# Shaping a minibinder against an ArsR family regulator

The target is an ArsR family transcriptional regulator from Alphaproteobacteria: MVERFTDSDSLFRALSDGTRRAMLERLSQCDMTVGALAEPLEMSLAAASKHIGVLEEAGLIRRQKRGRERVCSLDPRGLEAVRDWAERYVGFWNERLDALDRALKELDDE

The starting design is a 79-residue minibinder: QYFAELVSGEYHSSWYGVAEDIVDYLLDNNPDEVTFTEDKAREILQLAFQYHEADENGEVEEVEAADELARRIEEILRA

The two are predicted to dock like this:
Amino acid sequence: MVERFTDSDSLFRALSDGTRRAMLERLSQCDMTVGALAEPLEMSLAAASKHIGVLEEAGLIRRQKRGRERVCSLDPRGLEAVRDWAERYVGFWNERLDALDRALKELDDE
Amino acid sequence: QYFAELVSGEYHSSWYGVAEDIVDYLLDNNPDEVTFTEDKAREILQLAFQYHEADENGEVEEVEAADELARRIEEILRA
């Protein structure tokens, strides 16, 4: 079993904040600087940088320097970890729902 | 430049990211008013570590503390 650079508690803690989820949504549309993320949320650069740092620690985003700019982008590894965690539970319920659906369809046919 | 290399390479805490962003912002926007030396970089990194430690102990509110750290970094750079 390979341990990731972050555990599930860190991932969910990072995702529990509405501001951080809004930042992730914006980054899903295009890469952005920290300043660009901060402006529409009406927060200081320091506050935005702290939120982005939390997302980075959790592996949900990555930052790259391009000249004098630091550009943030989504990191699929963190999101894949969340998806994989959730899929263990969704798959369980889908199997039970599929079985129920088949049973209900057999009743209707009859 | 030197500060960025220290932060990006050795320690993974959001507080160092705050420090790096604030330093870069102040240098870019106040080049004649701030000075950045190795001693100041070391002081800023030590300060960021103190905020990291306080945060780990549950002793800070993240946003308010980030704003406080930014003010203290500005004071160091303008000294």
């Amino acid at each position: 079993m390979v341990e990731r650079f972050t555990d599930s508690d860190s991932l969910f803690r990072a995702l529990s904040d509405g501001t951080r989820r809004a930042m992730l949504e914006r980054l899903s549309q295009c890469d952005m600087t920290v300043g660009a993320l901060a402006e529409p949320l009406e927060m200081s650069l320091a506050a935005a940088s702290k939120h982005i740092g939390v997302l980075e620690e959790a592996g949900l985003i990555r930052r790259q320097k391009r000249g004098r700019e630091r550009v943030c982008s989504l990191d699929p590894r963190g999101l894949e970890a969340v998806r994989d965690w959730a899929e263990r539970y969704v798959g369980f319920w889908n199997e039970r729902l599929d079985a129920l659906d088949r049973a209900l369809k057999e009743l209707d046919d009859e | 430049q030197y500060f960025a290399e220290l932060v990006s390479g050795e320690y993974h805490s959001s507080w160092y990211g705050v420090a790096e962003d604030i330093v870069d912002y102040l240098l870019d926007n106040n080049p004649d008013e701030v000075t950045f030396t190795e001693d100041k970089a070391r002081e800023i990194l030590q300060l960021a570590f103190q905020y990291h430690e306080a945060d780990e102990n549950g002793e800070v509110e993240e946003v308010e503390a980030a704003d406080e750290l930014a003010r203290r970094i500005e004071e160091i750079l303008r000294a």

The site centers on a target helix running from Leu45 to Glu57, with Ala46, Ser49, Lys50 and Gly53 facing the binder. Beside it lies a basic patch formed by the target's Arg63, Arg68 and Arg70. Binder helix 2 spans both regions, while helices 3 and 4 approach the target's Lys50.

All structures here are computed, and every statement about binding is a prediction from a modelled interface, not a measurement. Each variant is made from and compared with the template, meaning the best design so far.

## Around the target helix and its basic patch

For the binder carrying A4Q and E62R, predicted association with the target is strongly disfavored relative to the template. The binder's Ala4, in helix 1, has no steady target contact, whereas Glu62, in helix 4, lies against the target's Lys50 and forms a salt bridge with it. The variant cannot be placed reliably on the target. Putting a positive charge beside that lysine is the likelier cause, although the changes are not tested separately.

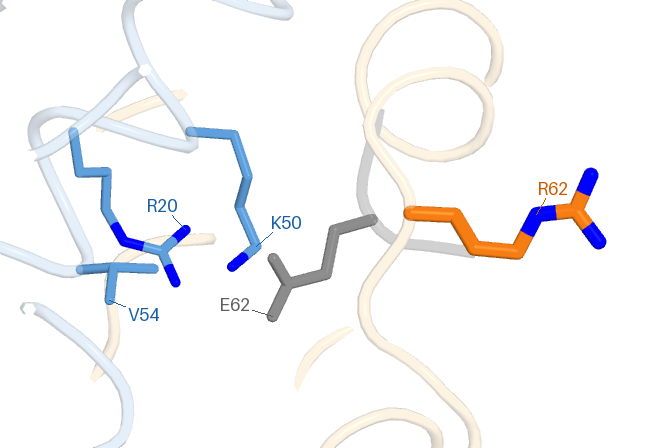
E62R near target Arg20, Lys50 and Val54, with the old side chain in gray, the new one in orange and target residues in blue. The close-ups each come from a single predicted structure, whose polar contacts are dashed; only those that persist from model to model count as bonds in the text.

Consider S13A with A70K, a pair that tends to worsen predicted binding greatly. In the template, loop residue Ser13 just brushes the target's Glu57, and Ala70 of helix 4 grazes the target's Ala46. No dependable bound structure emerges for the variant. A long lysine may crowd the interface, or the loop may need its serine, but such light contacts do not settle the matter.

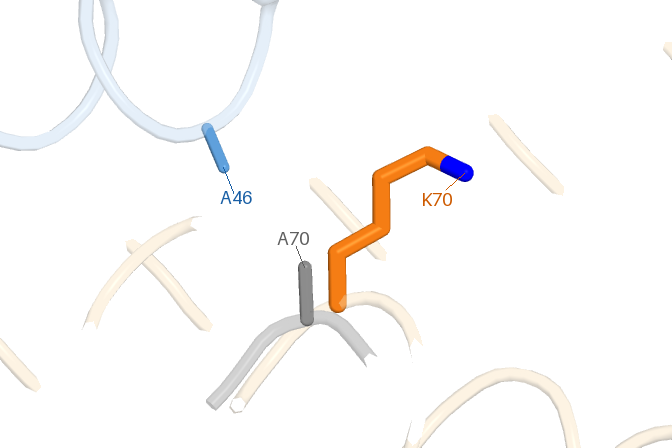
A70K beside target Ala46.

D21Q with D24F likely makes a far looser binder than the template, according to the prediction. Asp21, in binder helix 2, rests against the target's Ser49, hydrogen-bonds to it and pairs with Arg63, while the binder's Asp24 just reaches target Arg70. The variant's position is uncertain. Neither glutamine nor phenylalanine is charged, so the binder plausibly loses much of its attraction to the basic patch.

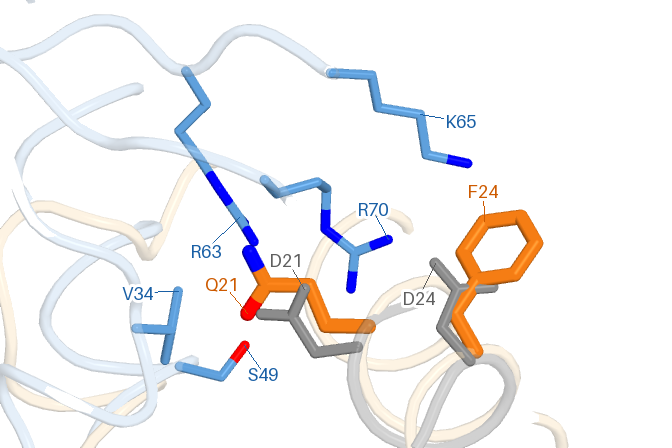
D21Q and D24F laid onto the template's pose, near target Ser49, Arg63 and Arg70.

The E20H, A66L form of the binder is predicted to grip the target much less tightly. Glu20 of binder helix 2 lies along the target's Arg70 in a salt bridge, and Ala66 of helix 4 fits against the target's Ala46 and Lys50. With no trustworthy arrangement for the variant, either explanation remains open: histidine gives up the negative charge, and leucine may be too large for the space alanine fills.

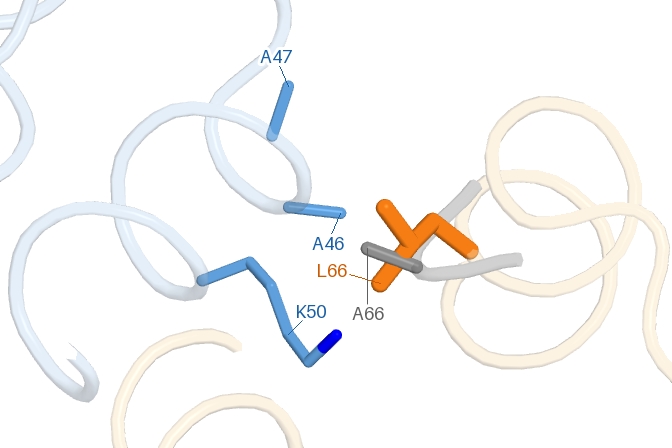
A66L beside target Ala46, Ala47 and Lys50.

## The rim and the outer surface

For the D28Y variant, the modelled interface binds about as well as before. Asp28, in binder helix 2, forms a salt bridge with Arg68 in a target loop, and the tyrosine only skims that arginine. An ion pair at the rim, where water competes for both charges, may be worth little. The starting design remains the template.

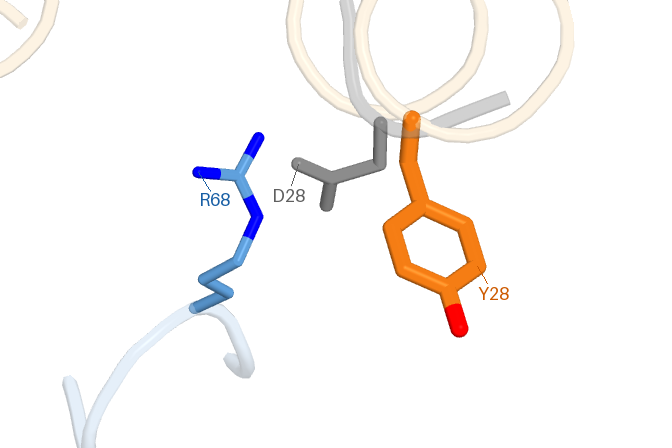
D28Y beside target Arg68.

Introduce V7E and Q50D, and what you get is no clear shift in predicted binding. Binder position 7 lies in a loop and position 50 in helix 3, and neither holds a target contact before or after. Negative charge added away from the site seems to offer little, and neither change is kept.

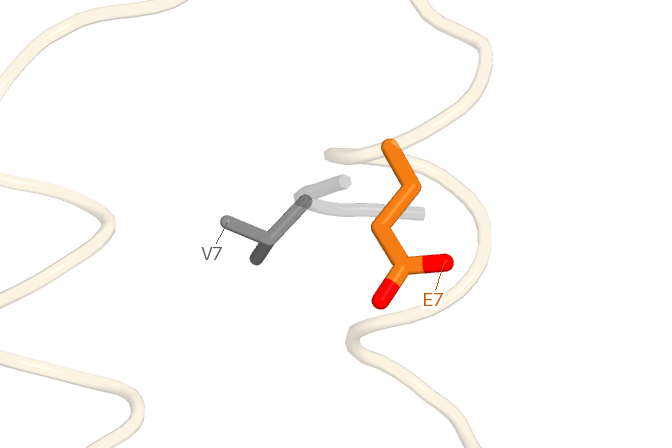
V7E, with no target residue close enough to be drawn.

## The surroundings of target Ala46 and Lys50

With V18I and A66Q, computed association is heavily disfavored relative to the template. The binder's Val18, in helix 2, nestles against target Ala46, Ser49 and Lys50, and its Ala66 meets the same alanine and lysine from helix 4. The variant has no well-defined bound position. Both changes add bulk where the proteins already meet, which suggests crowding, though the blame cannot be divided.

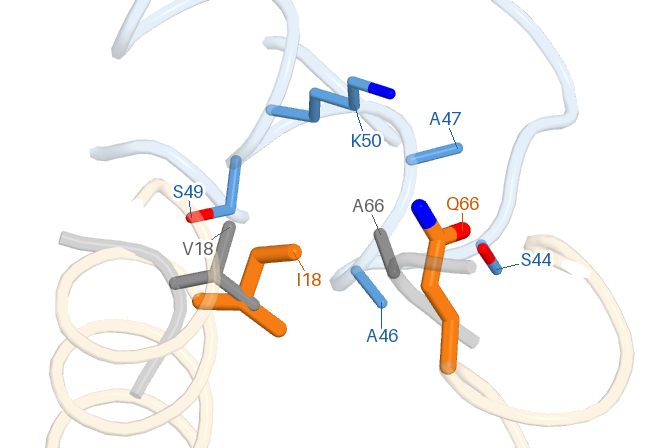
V18I and A66Q near target Ala46, Ser49 and Lys50.

Consider A4E with V63M, which tends to leave predicted binding alone. Binder position 4 stays out of contact. In helix 4, Val63 scarcely reaches the target's Ala47 and His51, whereas methionine settles against them and Lys50. Meanwhile the binder's Ser14 loses its backbone hydrogen bond to target Glu57, and Val18 loses its packing against target Ala46. Gains and losses may cancel, and the template stands.

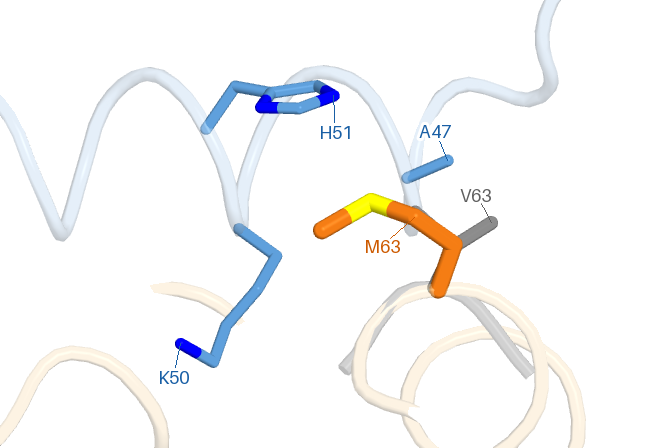
V63M beside target Ala47, Lys50 and His51.

F49Q with E56K is expected to make the binder neither tighter nor looser. Both positions belong to binder helix 3, and neither the old nor the new side chains engage the target steadily. That probably explains why even a charge reversal passes unnoticed here. The changes are not carried forward.

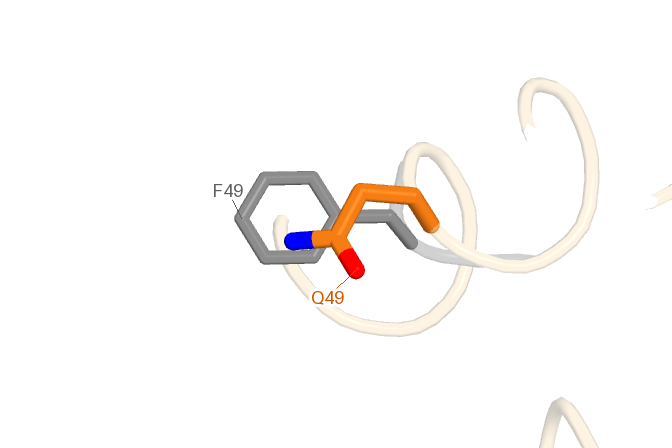
F49Q, with no target residue near enough to appear.

The S14N, V18I form grips the target far less tightly in the prediction. Ser14, in binder helix 2, hydrogen-bonds to the target's Lys50, lies against that residue and Gly53, and makes the backbone bond to Glu57. The binder's Val18 sits a turn further along. No reliable complex is obtained, perhaps because this close approach has no room for larger side chains. Both variants containing V18I fare badly, but neither isolates it.

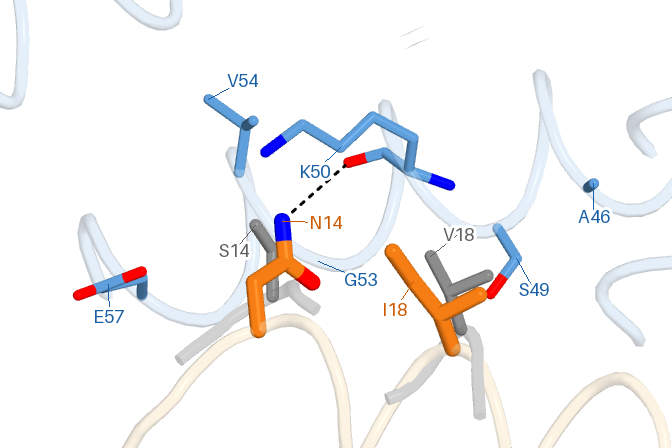
S14N and V18I near target Ala46, Ser49, Lys50, Gly53 and Glu57.

For the W15D variant, the interface is predicted to bind far worse. Trp15 of binder helix 2 lies against the target's Lys50, and with aspartate there the binder finds no convincing placement. An acid might seem a natural partner for lysine, but lysine also has a long hydrocarbon stem. The tryptophan ring probably covers that stem, and may support the binder's own fold as well.

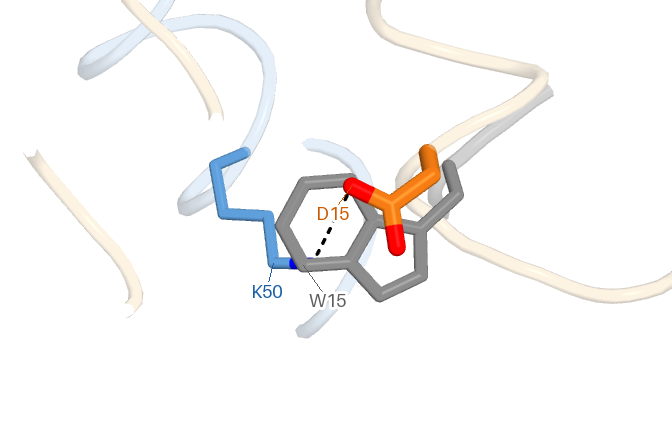
W15D beside target Lys50.

Introduce G17T and D55E, and the result is an improvement in predicted binding. Gly17 of binder helix 2 offers a backbone hydrogen bond to the target's Ser49, whereas threonine adds a side chain that fits against Ser49, Gly53 and Arg63. In helix 3, Glu55 preserves the salt bridge that aspartate makes with target Lys50. The binder's Glu20 gains a bridge to target Arg63, while its Ser14 loses the backbone bond to target Glu57. Filling the space over the glycine is a plausible source of the gain, though the longer acid may contribute. Both changes enter the template.

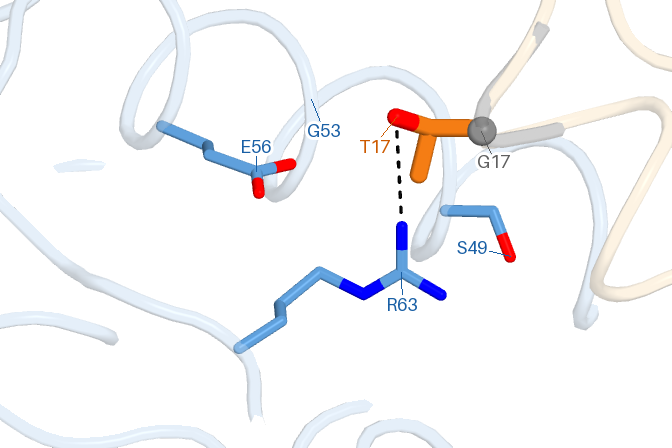
G17T among target Ser49, Gly53, Glu56 and Arg63.

For the binder carrying A66D, modelled association is strongly disfavored relative to the new template. The binder's Ala66 rests on target Ala46, and the aspartate variant cannot be positioned with confidence. This time the change is isolated. Burying a larger, charged group is probably costly, and together with the leucine and glutamine variants this suggests a space suited to little more than a methyl group.

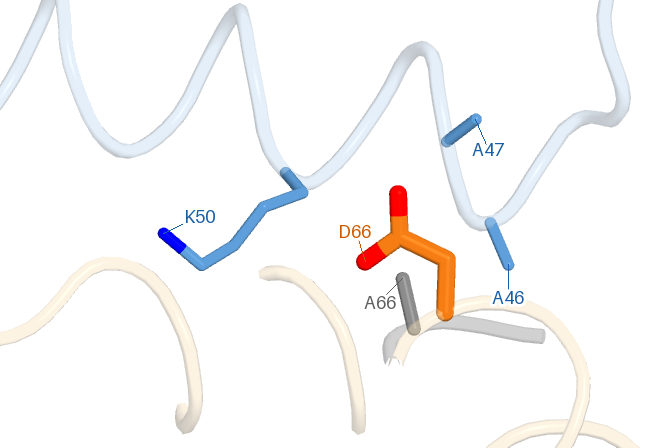
A66D laid onto the template's pose, beside target Ala46, Ala47 and Lys50.

## Along binder helix 2

Consider V18M with E20Q, which tends to worsen computed binding. The binder's Met18 keeps valine's contacts with target Ala46, Ser49 and Lys50. Gln20, however, gives up the salt bridges to target Arg63 and Arg70 and only brushes the latter. The binder's Asp21 and Asp24 also lose their bridges to Arg70, and Thr17 leaves target Gly53, although Val63 gains packing against target His51. A disrupted charge network is a reasonable explanation, with methionine's bulk possibly adding to it.

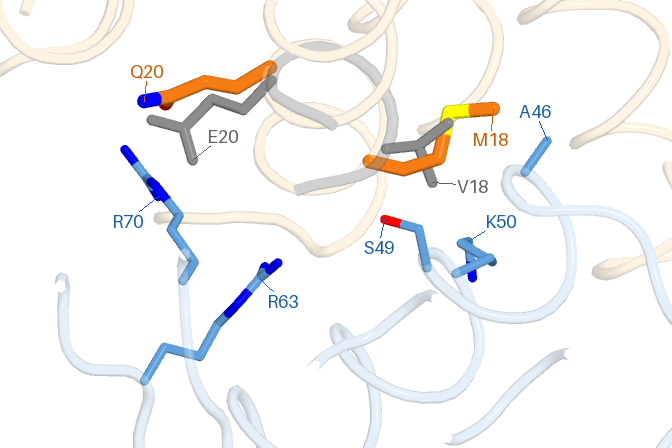
V18M and E20Q near target Ala46, Ser49, Lys50, Arg63 and Arg70.

Y25D with A65G likely makes the binder tighter than the template, by prediction. In binder helix 2, aspartate lies against the target's Leu45 as tyrosine does, and position 65 in helix 4 has no steady target contact either way. The binder's Glu62 even loses its salt bridge to target Lys50. The contacts do not explain the gain, though extra negative charge near the basic patch might help. Both changes are carried forward.

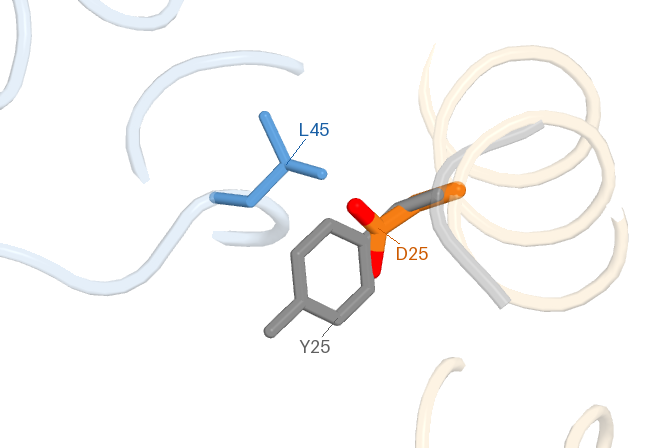
Y25D beside target Leu45.

## Binder helices 3 and 4 and their neighbors

The E55I form is expected to hold the target much less tightly. Glu55, in binder helix 3, forms salt bridges with the target's Arg13 and Lys50 in this template, and isoleucine makes no lasting contact. The binder's Glu62 also switches its bridge from target Arg20 to Lys50, apparently without making up the loss. Since aspartate and glutamate both pair with Lys50, negative charge seems to be what position 55 supplies, and Glu55 stays.

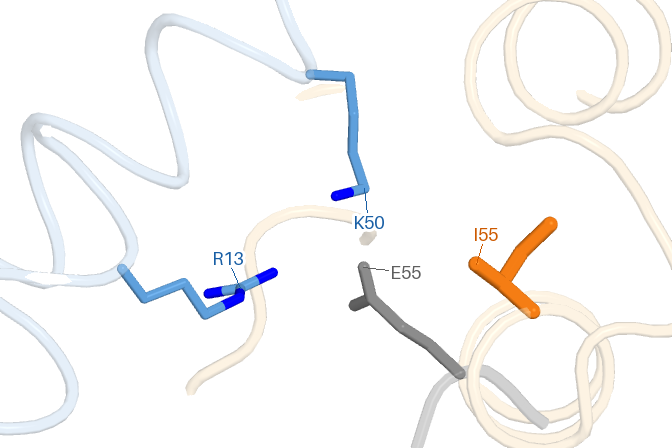
E55I near target Arg13 and Lys50.

For the I22Y, V63H variant, the computed interface binds far worse. Ile22 of binder helix 2 sits against the target's Leu45 and Ala46, but tyrosine retains only a glancing contact with Leu45. At binder position 63, histidine meets target Ala47 as valine does in this template, while the binder's Ala66 loses contact with target Lys50. The lost nonpolar packing points toward position 22, without clearing the histidine.

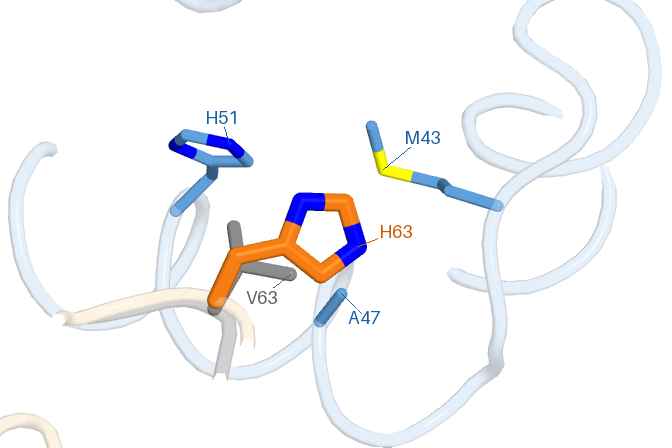
V63H near target Met43, Ala47 and His51.

Introduce V63E, and what you get is better predicted binding. This helix 4 glutamate keeps the contact with the target's Ala47, extends along His51 and hydrogen-bonds to it. Methionine also reaches His51 in an earlier variant, with no net benefit, so the polar partnership probably matters more than reach alone. Glu63 joins the template.

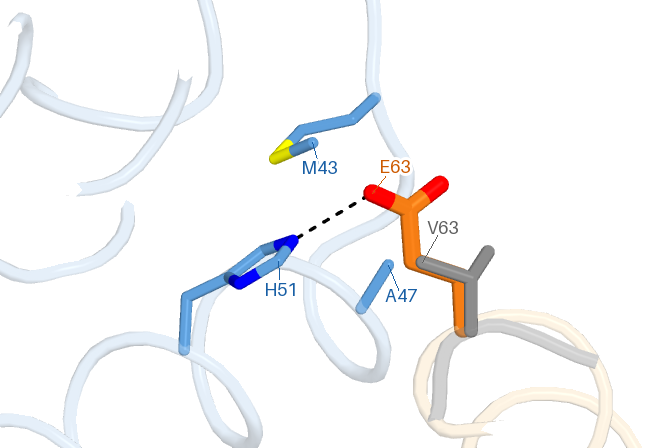
V63E near target Met43, Ala47 and His51.

For the binder carrying A4P and E64A, predicted association is on par with the template. Neither position 4 in binder helix 1 nor position 64 in helix 4 contacts the target steadily, before or after, and the changes are not kept. Position 4's tolerance of both glutamate and proline strengthens the suspicion that E62R is what harms the first variant.

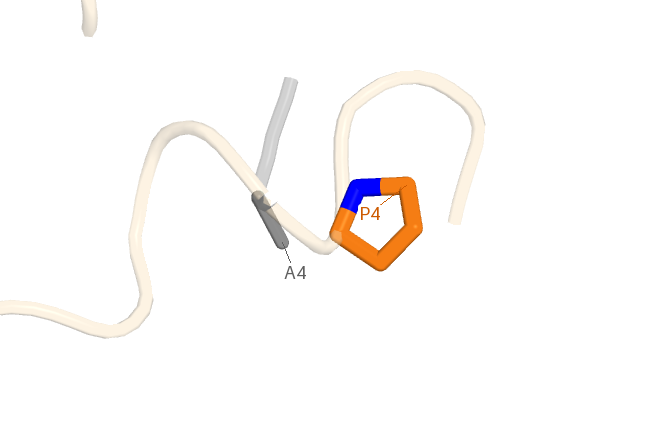
A4P, with no target residue within drawing distance.

## The interface as a whole

The best design carries G17T, Y25D, D55E, V63E and A65G: QYFAELVSGEYHSSWYTVAEDIVDDLLDNNPDEVTFTEDKAREILQLAFQYHEAEENGEVEEEEGADELARRIEEILRA

It is predicted to bind far better than the starting design, and its interface is modelled with confidence.

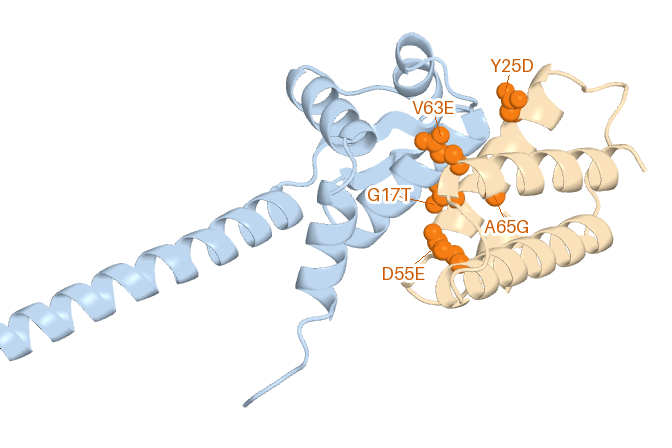
The whole final complex, with the target in pale blue, the binder in pale orange and side chains that differ from the start as orange spheres.

The predictions favor a close fit along the target helix. On the binder, that means small residues at Ser14 and Ala66, a modest side chain at Thr17, and aliphatic Val18 and Ile22 over the stretch from target Leu45 to Lys50. Much of this evidence comes from paired changes. Single changes speak more directly for the large ring of Trp15 and an acid at position 55, both serving target Lys50, and for a glutamate at position 63 that can hydrogen-bond to target His51.

Around this center, the predictions favor acids. The binder's Glu20, Asp21 and Asp24 meet the patch formed by target Arg63 and Arg70, and its Glu62 pairs with target Arg20 despite lying near target Asp17. Binder Asp67 hydrogen-bonds to target Ser44 but is untested, and Asp25 and Gly65 are supported only as a pair. The rim bridge from binder Asp28 appears dispensable, and most changes away from the site matter little. For good predicted binding, avoid extra bulk at binder positions 14, 18, 22 and 66, avoid giving up Trp15, and avoid neutralizing or reversing the acids that face the target's Lys50, Arg63 and Arg70.